An aspartate sits among greasy side chains on the last helix of polcalcin Che a 3, a calcium-binding pollen protein. It is part of the site recognized by the 124-residue nanobody examined here. The structures and binding effects below were all computed, and none was measured in an experiment.

The target: MAAEDTPQDIADRERIFKRFDTNGDGKISSSELGDALKTLGSVTPDEVRRMMAEIDTDGDGFISFDEFTDFARANRGLVKDVSKIF

The starting binder: QVQLVESGGGLVQAGGSLRLSCAASGRTSGVYLMGWFRRAPGKEREFVATIILKWNLKFYTDSVKGRFTISRDHAKNTVSLQMNSLRPEDTAVYYCAAFAAVYVNGTQTSEEYWGQGTRVTVSA

Structure prediction before any mutation:
Amino acid sequence: MAAEDTPQDIADRERIFKRFDTNGDGKISSSELGDALKTLGSVTPDEVRRMMAEIDTDGDGFISFDEFTDFARANRGLVKDVSKIF
Amino acid sequence: QVQLVESGGGLVQAGGSLRLSCAASGRTSGVYLMGWFRRAPGKEREFVATIILKWNLKFYTDSVKGRFTISRDHAKNTVSLQMNSLRPEDTAVYYCAAFAAVYVNGTQTSEEYWGQGTRVTVSA
């Protein structure tokens, strides 16, 4: 039986997404991802590109909330642990 | 299960440098995040630096940015923390941690593994 999202999972996911969607347009661009990661640590353009490539499944250059949700469901442990850092 | 062994702690004067190392062994295939946490006397353990292994993505707590660098070495199962410009407030026991995906009854969960810690003392 597949795991269901809890209210806390949804809240954490929204909080993380809003952290990266700095201009509030409902999507995360490569530049927004890079900028947000720089506030938390070090990042290179290649590292941003690799992360974008995994999450931006339709390849439009942005991460939608739906794409982030799909990623979070496939990577529940990672996202939960990262949420504790944010 | 994952075993973590830290090394590299010691006594250093303010302004000095230390390099911590953490070797992971055991069932490491599910480990997706490793990092360093520290506990100063009388305080709770706090996040210092982490790395998401597959993207080599690095995060730091604000007080160490620009001074500490987390990295993976050639062995992939080893992470290091280069600590420069050390201050007395960096004095703490530094713990290596690893976070692993574990699949139980169709549900992915996360398991935390911790080393025993390495003491860092920064004298004024």

Residues are numbered sequentially along each chain, without an antibody numbering scheme. In the starting model, the binder's CDR1 and CDR3 loops met around that aspartate, target D81, while CDR2 lay across target residues including L37, M51 and L78. Each variant was compared with the parent sequence, meaning the best design up to that point.

The first change, N56F in CDR2, was predicted to bind worse than the parent sequence. Binder N56 had made a hydrogen bond to target E47, which a phenylalanine ring cannot do. The variant could not be placed reliably on the target, so the lost bond is a plausible cause, inferred from the parent's structure.

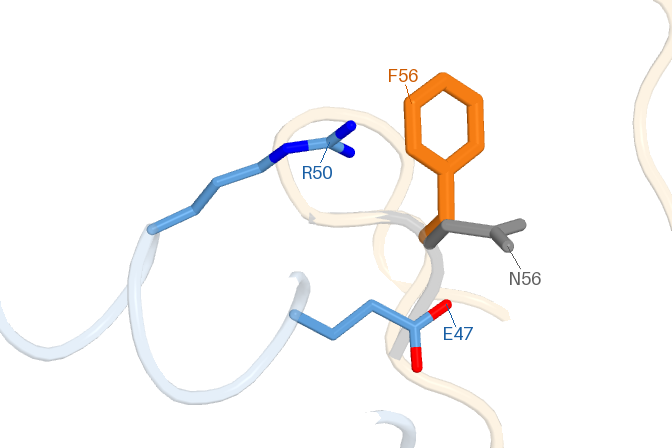
N56F beside target E47 and R50, with the old side chain in gray, the new one in orange and target residues in blue. Dashes in these pictures mark polar contacts in a single prediction; only those that persist from model to model count as bonds in the text.

With F99R in CDR3, predicted affinity decreased. Binder F99 had rested against target D81. An arginine might seem a natural partner for an aspartate, but no dependable binding geometry emerged. Perhaps the flat ring fitted this space better, or the new positive charge sat poorly near target K84.

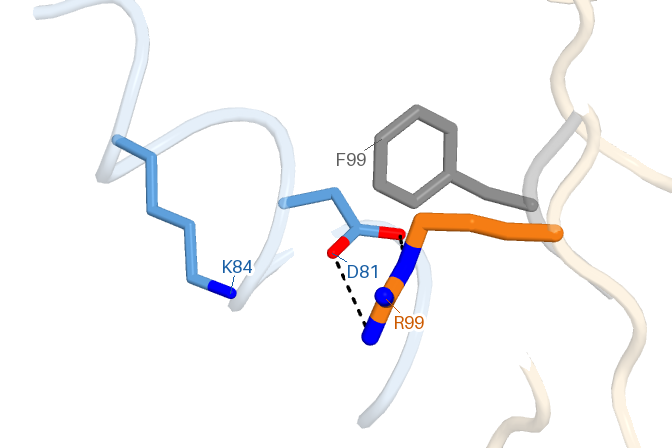
F99R with target D81 and K84.

Once Q108K was present in CDR3, the binder's modelled hold loosened. Binder Q108 had hydrogen-bonded to the backbone of target R76 and G77, and with lysine the placement of the binder became uncertain. Backbone partners demand precise geometry, which a longer side chain ending in a charged amine may not have supplied.

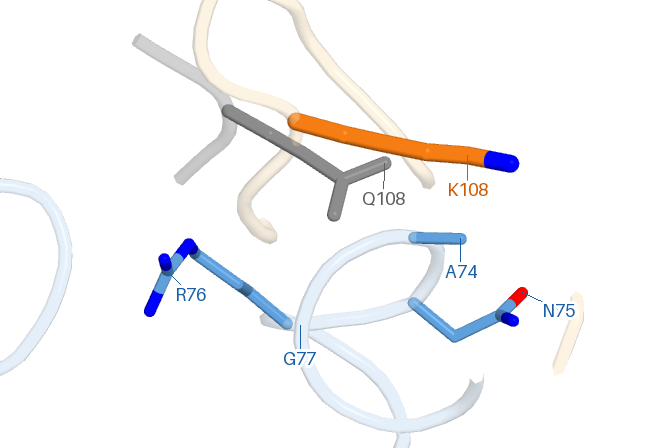
Q108K with target A74, N75, R76 and G77.

For N105Y, also in CDR3, predicted affinity was essentially unaltered. The asparagine had only grazed target M1, and the tyrosine only grazed target A2. Out at the tip of the target's chain, the larger ring apparently found little to hold, and the change was not kept.

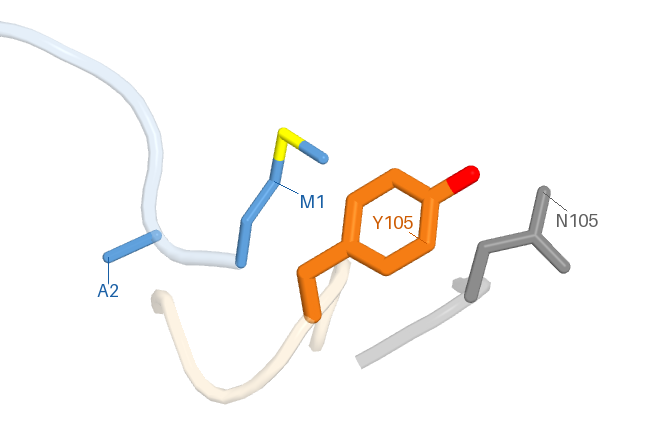
N105Y near target M1 and A2, with the old binder laid onto the new pose.

Given Q108A, the binder was expected to bind worse. Alanine removed the amide that had reached the backbone of target R76 and G77, and the model settled on no trustworthy complex. Since alanine adds neither bulk nor charge, this suggested that the glutamine was contributing something of its own.

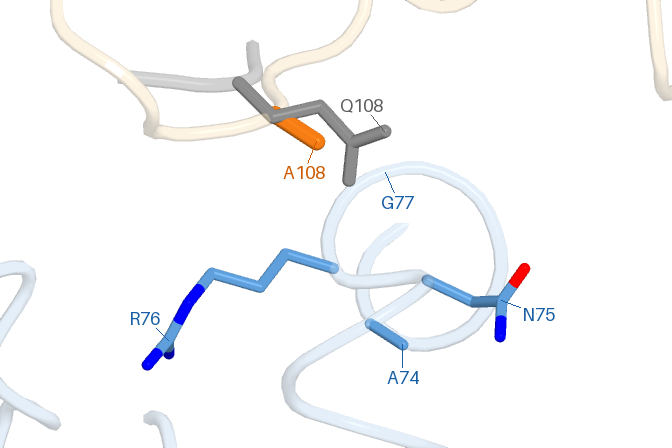
Q108A beside the target stretch from A74 to G77.

Against the parent sequence, the CDR2 variant T50I roughly tied on computed affinity. Both side chains leaned on target I85, while elsewhere binder Y32 lost its packing against target D81. Making this contact more hydrophobic brought no evident net benefit, so threonine stayed.

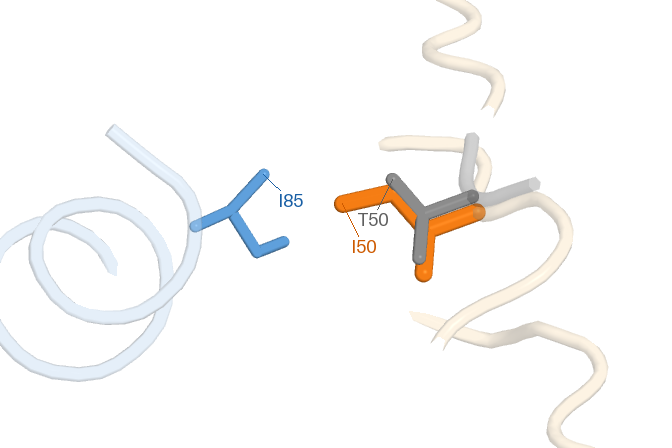
T50I with target I85.

Q108D came out worse in the prediction. Once more, the glutamine's bonds to the target backbone gave way to an unreliable model. Aspartate is shorter and cannot donate a hydrogen bond to a backbone carbonyl. With positive, small and negative replacements all falling behind, the simplest reading was that this spot suited a neutral amide with glutamine's reach.

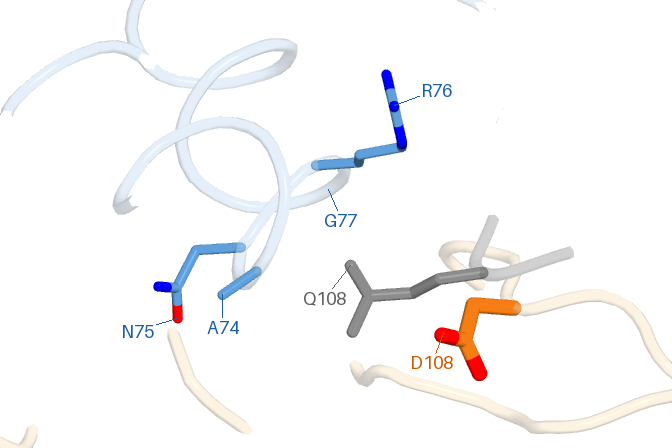
Q108D alongside target A74, N75, R76 and G77.

Putting N56L on the binder lowered predicted affinity. Leucine is much nearer to asparagine in size than phenylalanine is, yet it too left the binding arrangement unresolved. Neither replacement can hydrogen-bond to target E47 through its side chain, which pointed to lost polarity as the shared problem.

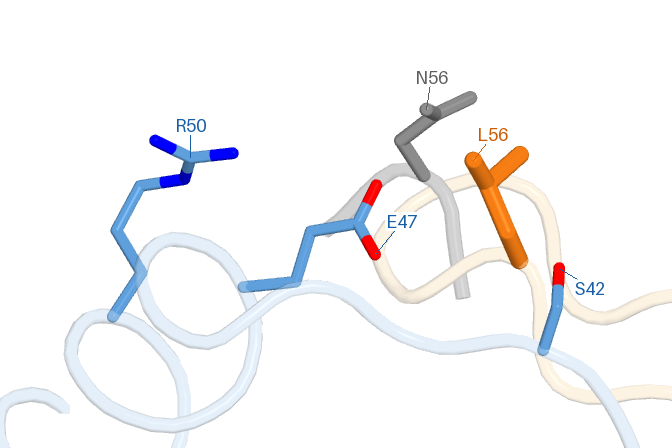
N56L with target S42, E47 and R50.

With Y32H in CDR1, the modelled hold tightened. Binder Y32 had packed against target G77, L78 and D81, with hydrogen bonds to D81 and the G77 backbone. Histidine kept the packing on G77 and L78 and the bond to D81, and gave up the rest.

Nearby, binder L33 now met target D81, binder S110 met target G77, and binder I52 shifted from target L78 to V82. The smaller ring may have let the surrounding loops settle against this helix while still offering the aspartate a polar partner. Y32H became part of the parent sequence.

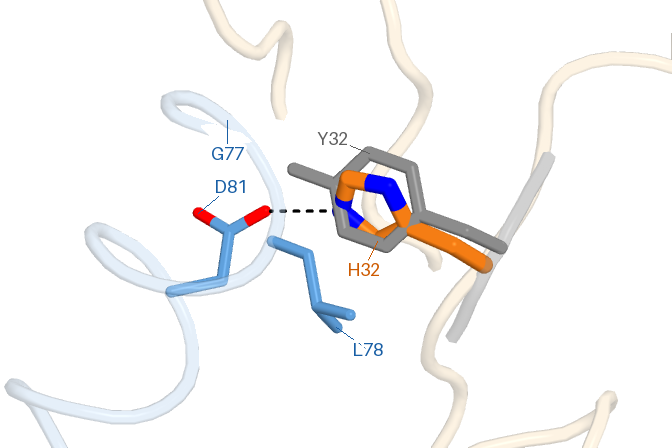
Y32H with target G77, L78 and D81.

On that new parent, N56A compromised predicted affinity. Alanine only brushed target E47, where asparagine had made a hydrogen bond. The contacts of binder L33 with target D81 and binder I52 with target V82 also disappeared. Large, medium and small nonpolar residues had now all fared worse here, consistent with a need for the bond to E47.

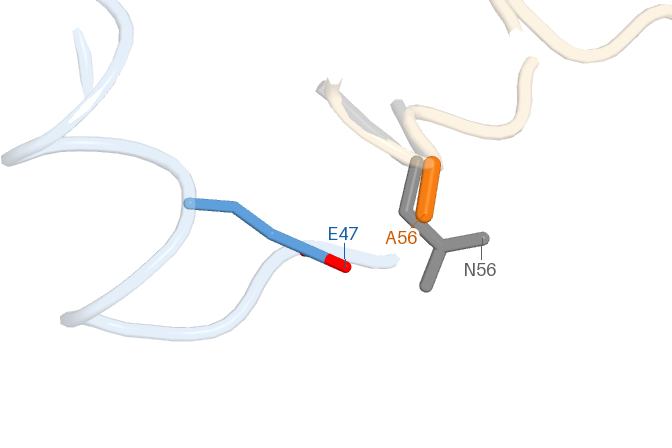
N56A with target E47.

Given T107Y in CDR3, the binder was expected to bind better. Threonine had touched only target A3. Tyrosine spread across target A3, T6, D9 and R76 and hydrogen-bonded to D9, so its broad ring and polar tip seemed well suited to bridging the target's N-terminal segment and last helix.

The neighbors gained hydrogen bonds too, binder Q108 to the backbone of target A74 and binder T109 to target K80. Binder I52 regained target L78, although binder F59 lost touch with target F86. T107Y was carried forward alongside Y32H.

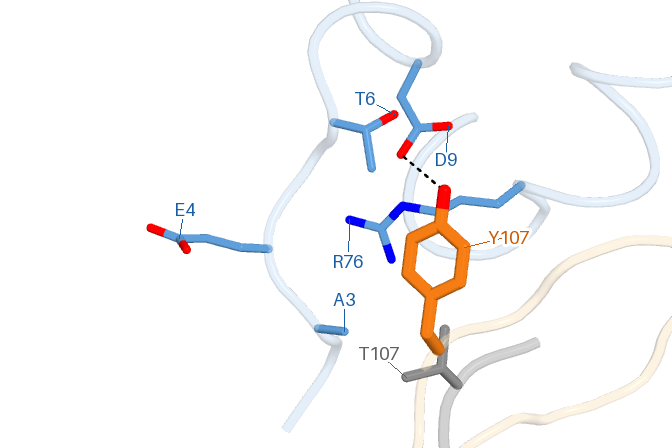
T107Y among target A3, E4, T6, D9 and R76.

The CDR2 variant K54R finished about level with the parent sequence on computed affinity. Arginine preserved the lysine's salt bridge to target E54 and hydrogen bond to target N75. A backbone hydrogen bond to target R50 went missing, while packing appeared between binder R54 and target E54, binder W55 and target R50, and binder N56 and target E47. Either positive side chain seemed adequate, and lysine was retained.

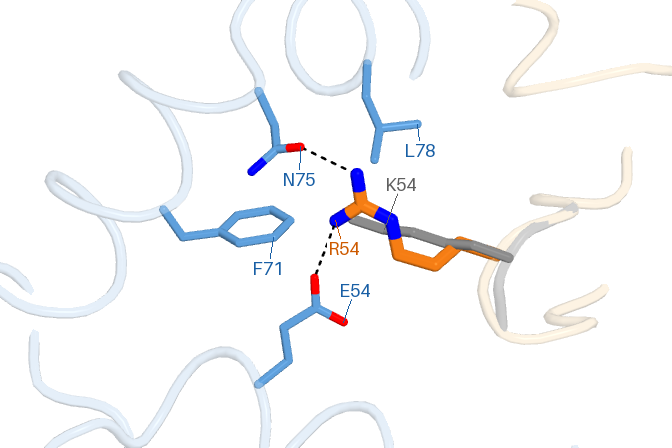
K54R with target E54, F71, N75 and L78.

Y107K was predicted to be worse than the parent sequence. Lysine still lay against target A3 and R76 and found a hydrogen bond to the backbone of target E4, but it lost the tyrosine's contacts with T6 and D9. It also brought a positive charge close to target R76. Both the reduced packing and the repulsion may have counted against it, and tyrosine stayed.

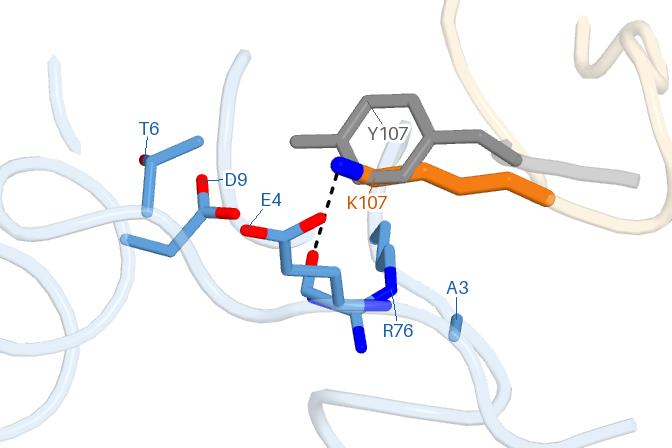
Y107K with target A3, E4, T6, D9 and R76.

With L57V in CDR2, predicted affinity increased. In the parent sequence, leucine touched target L37 and V43. Valine touched L37 and M51 instead, and nearby binder W55 gained packing against target R50. A shorter, branched side chain may have seated the loop more snugly on this hydrophobic patch, though the exchange of contacts alone does not fully explain the gain. L57V joined the parent sequence.

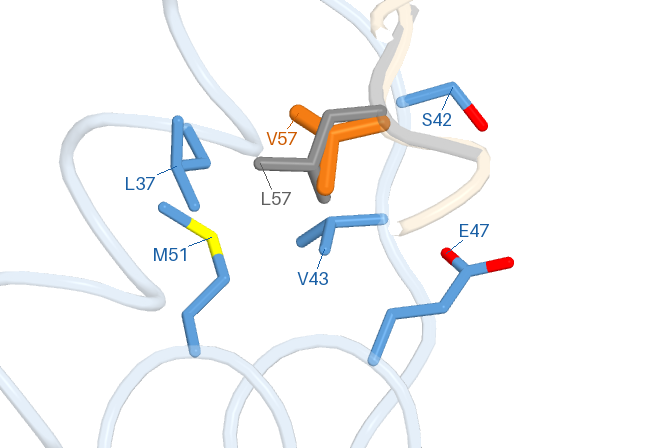
L57V among target L37, S42, V43, E47 and M51.

Once W55K was present in CDR2, the modelled hold loosened sharply. Binder W55 had packed against target R50, M51, E54 and F71, with a hydrogen bond to E54 and a backbone hydrogen bond to R50. The lysine variant yielded no credible bound structure. Lysine could in principle pair with target E54, but its thin, charged chain was probably a poor substitute for a broad ring against methionine and phenylalanine.

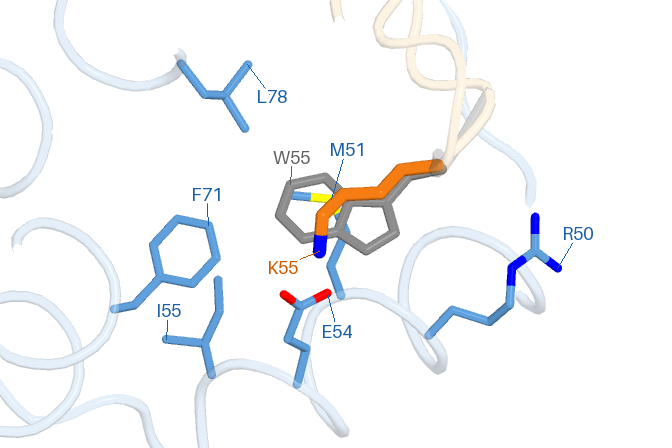
W55K laid onto the earlier design's pose, with target R50, M51, E54, I55, F71 and L78.

Y107T, which restored the starting residue in CDR3, reduced predicted affinity. Threonine made only glancing contact with target A2, A3 and R76, in place of the tyrosine's broad packing and bond to D9. Binder N56 gained packing on target E47, but the hydrogen bonds from binder K54 to target N75 and binder T109 to target K80 were lost. The tyrosine evidently still helped with L57V present, and it was kept.

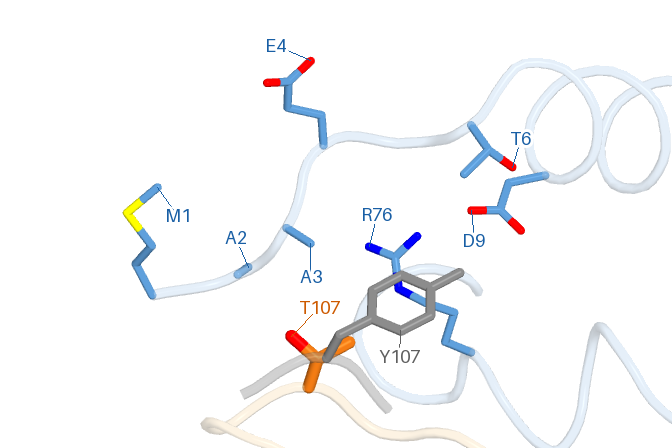
Y107T with target M1, A2, A3, E4, T6, D9 and R76.

The best design overall was Y32H/L57V/T107Y. It was predicted to bind far better than the starting binder, and its interface was modelled with confidence.

Its sequence: QVQLVESGGGLVQAGGSLRLSCAASGRTSGVHLMGWFRRAPGKEREFVATIILKWNVKFYTDSVKGRFTISRDHAKNTVSLQMNSLRPEDTAVYYCAAFAAVYVNGYQTSEEYWGQGTRVTVSA

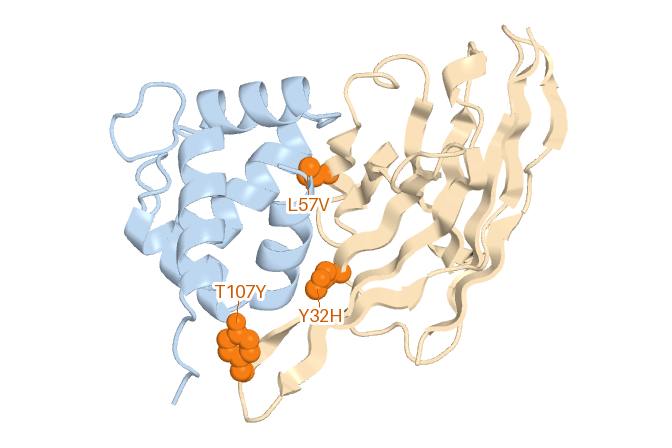
The whole final complex, with the target in pale blue, the binder in pale orange and the side chains that differ from the start as orange spheres.

Taken together, the predictions favored a binder that covered the target's hydrophobic surface and met the polar groups around it. In CDR2, that meant a large aromatic at binder position 55 against target M51 and F71, and a compact hydrophobic residue at 57 against target L37 and M51. Beside them, asparagine was preferred at 56 for target E47, and either lysine or arginine served at 54 for target E54. Binder F47 and F59, and backbone bonds from binder K58 and Y60, extended the modelled interface, although those positions were never varied.

Along the target's last helix, the predictions favored histidine at binder position 32 and phenylalanine at 99 next to target D81, glutamine at 108 for the target backbone, and tyrosine at 107 to span target D9 and R76. Extra bulk at binder position 105 and extra hydrophobicity at 50 made little computed difference. The changes to avoid were nonpolar residues at 56, loss of the amide at 108, a small side chain at 107, and positive charges in place of the rings at 55, 99 or 107, even with an acidic target residue close by.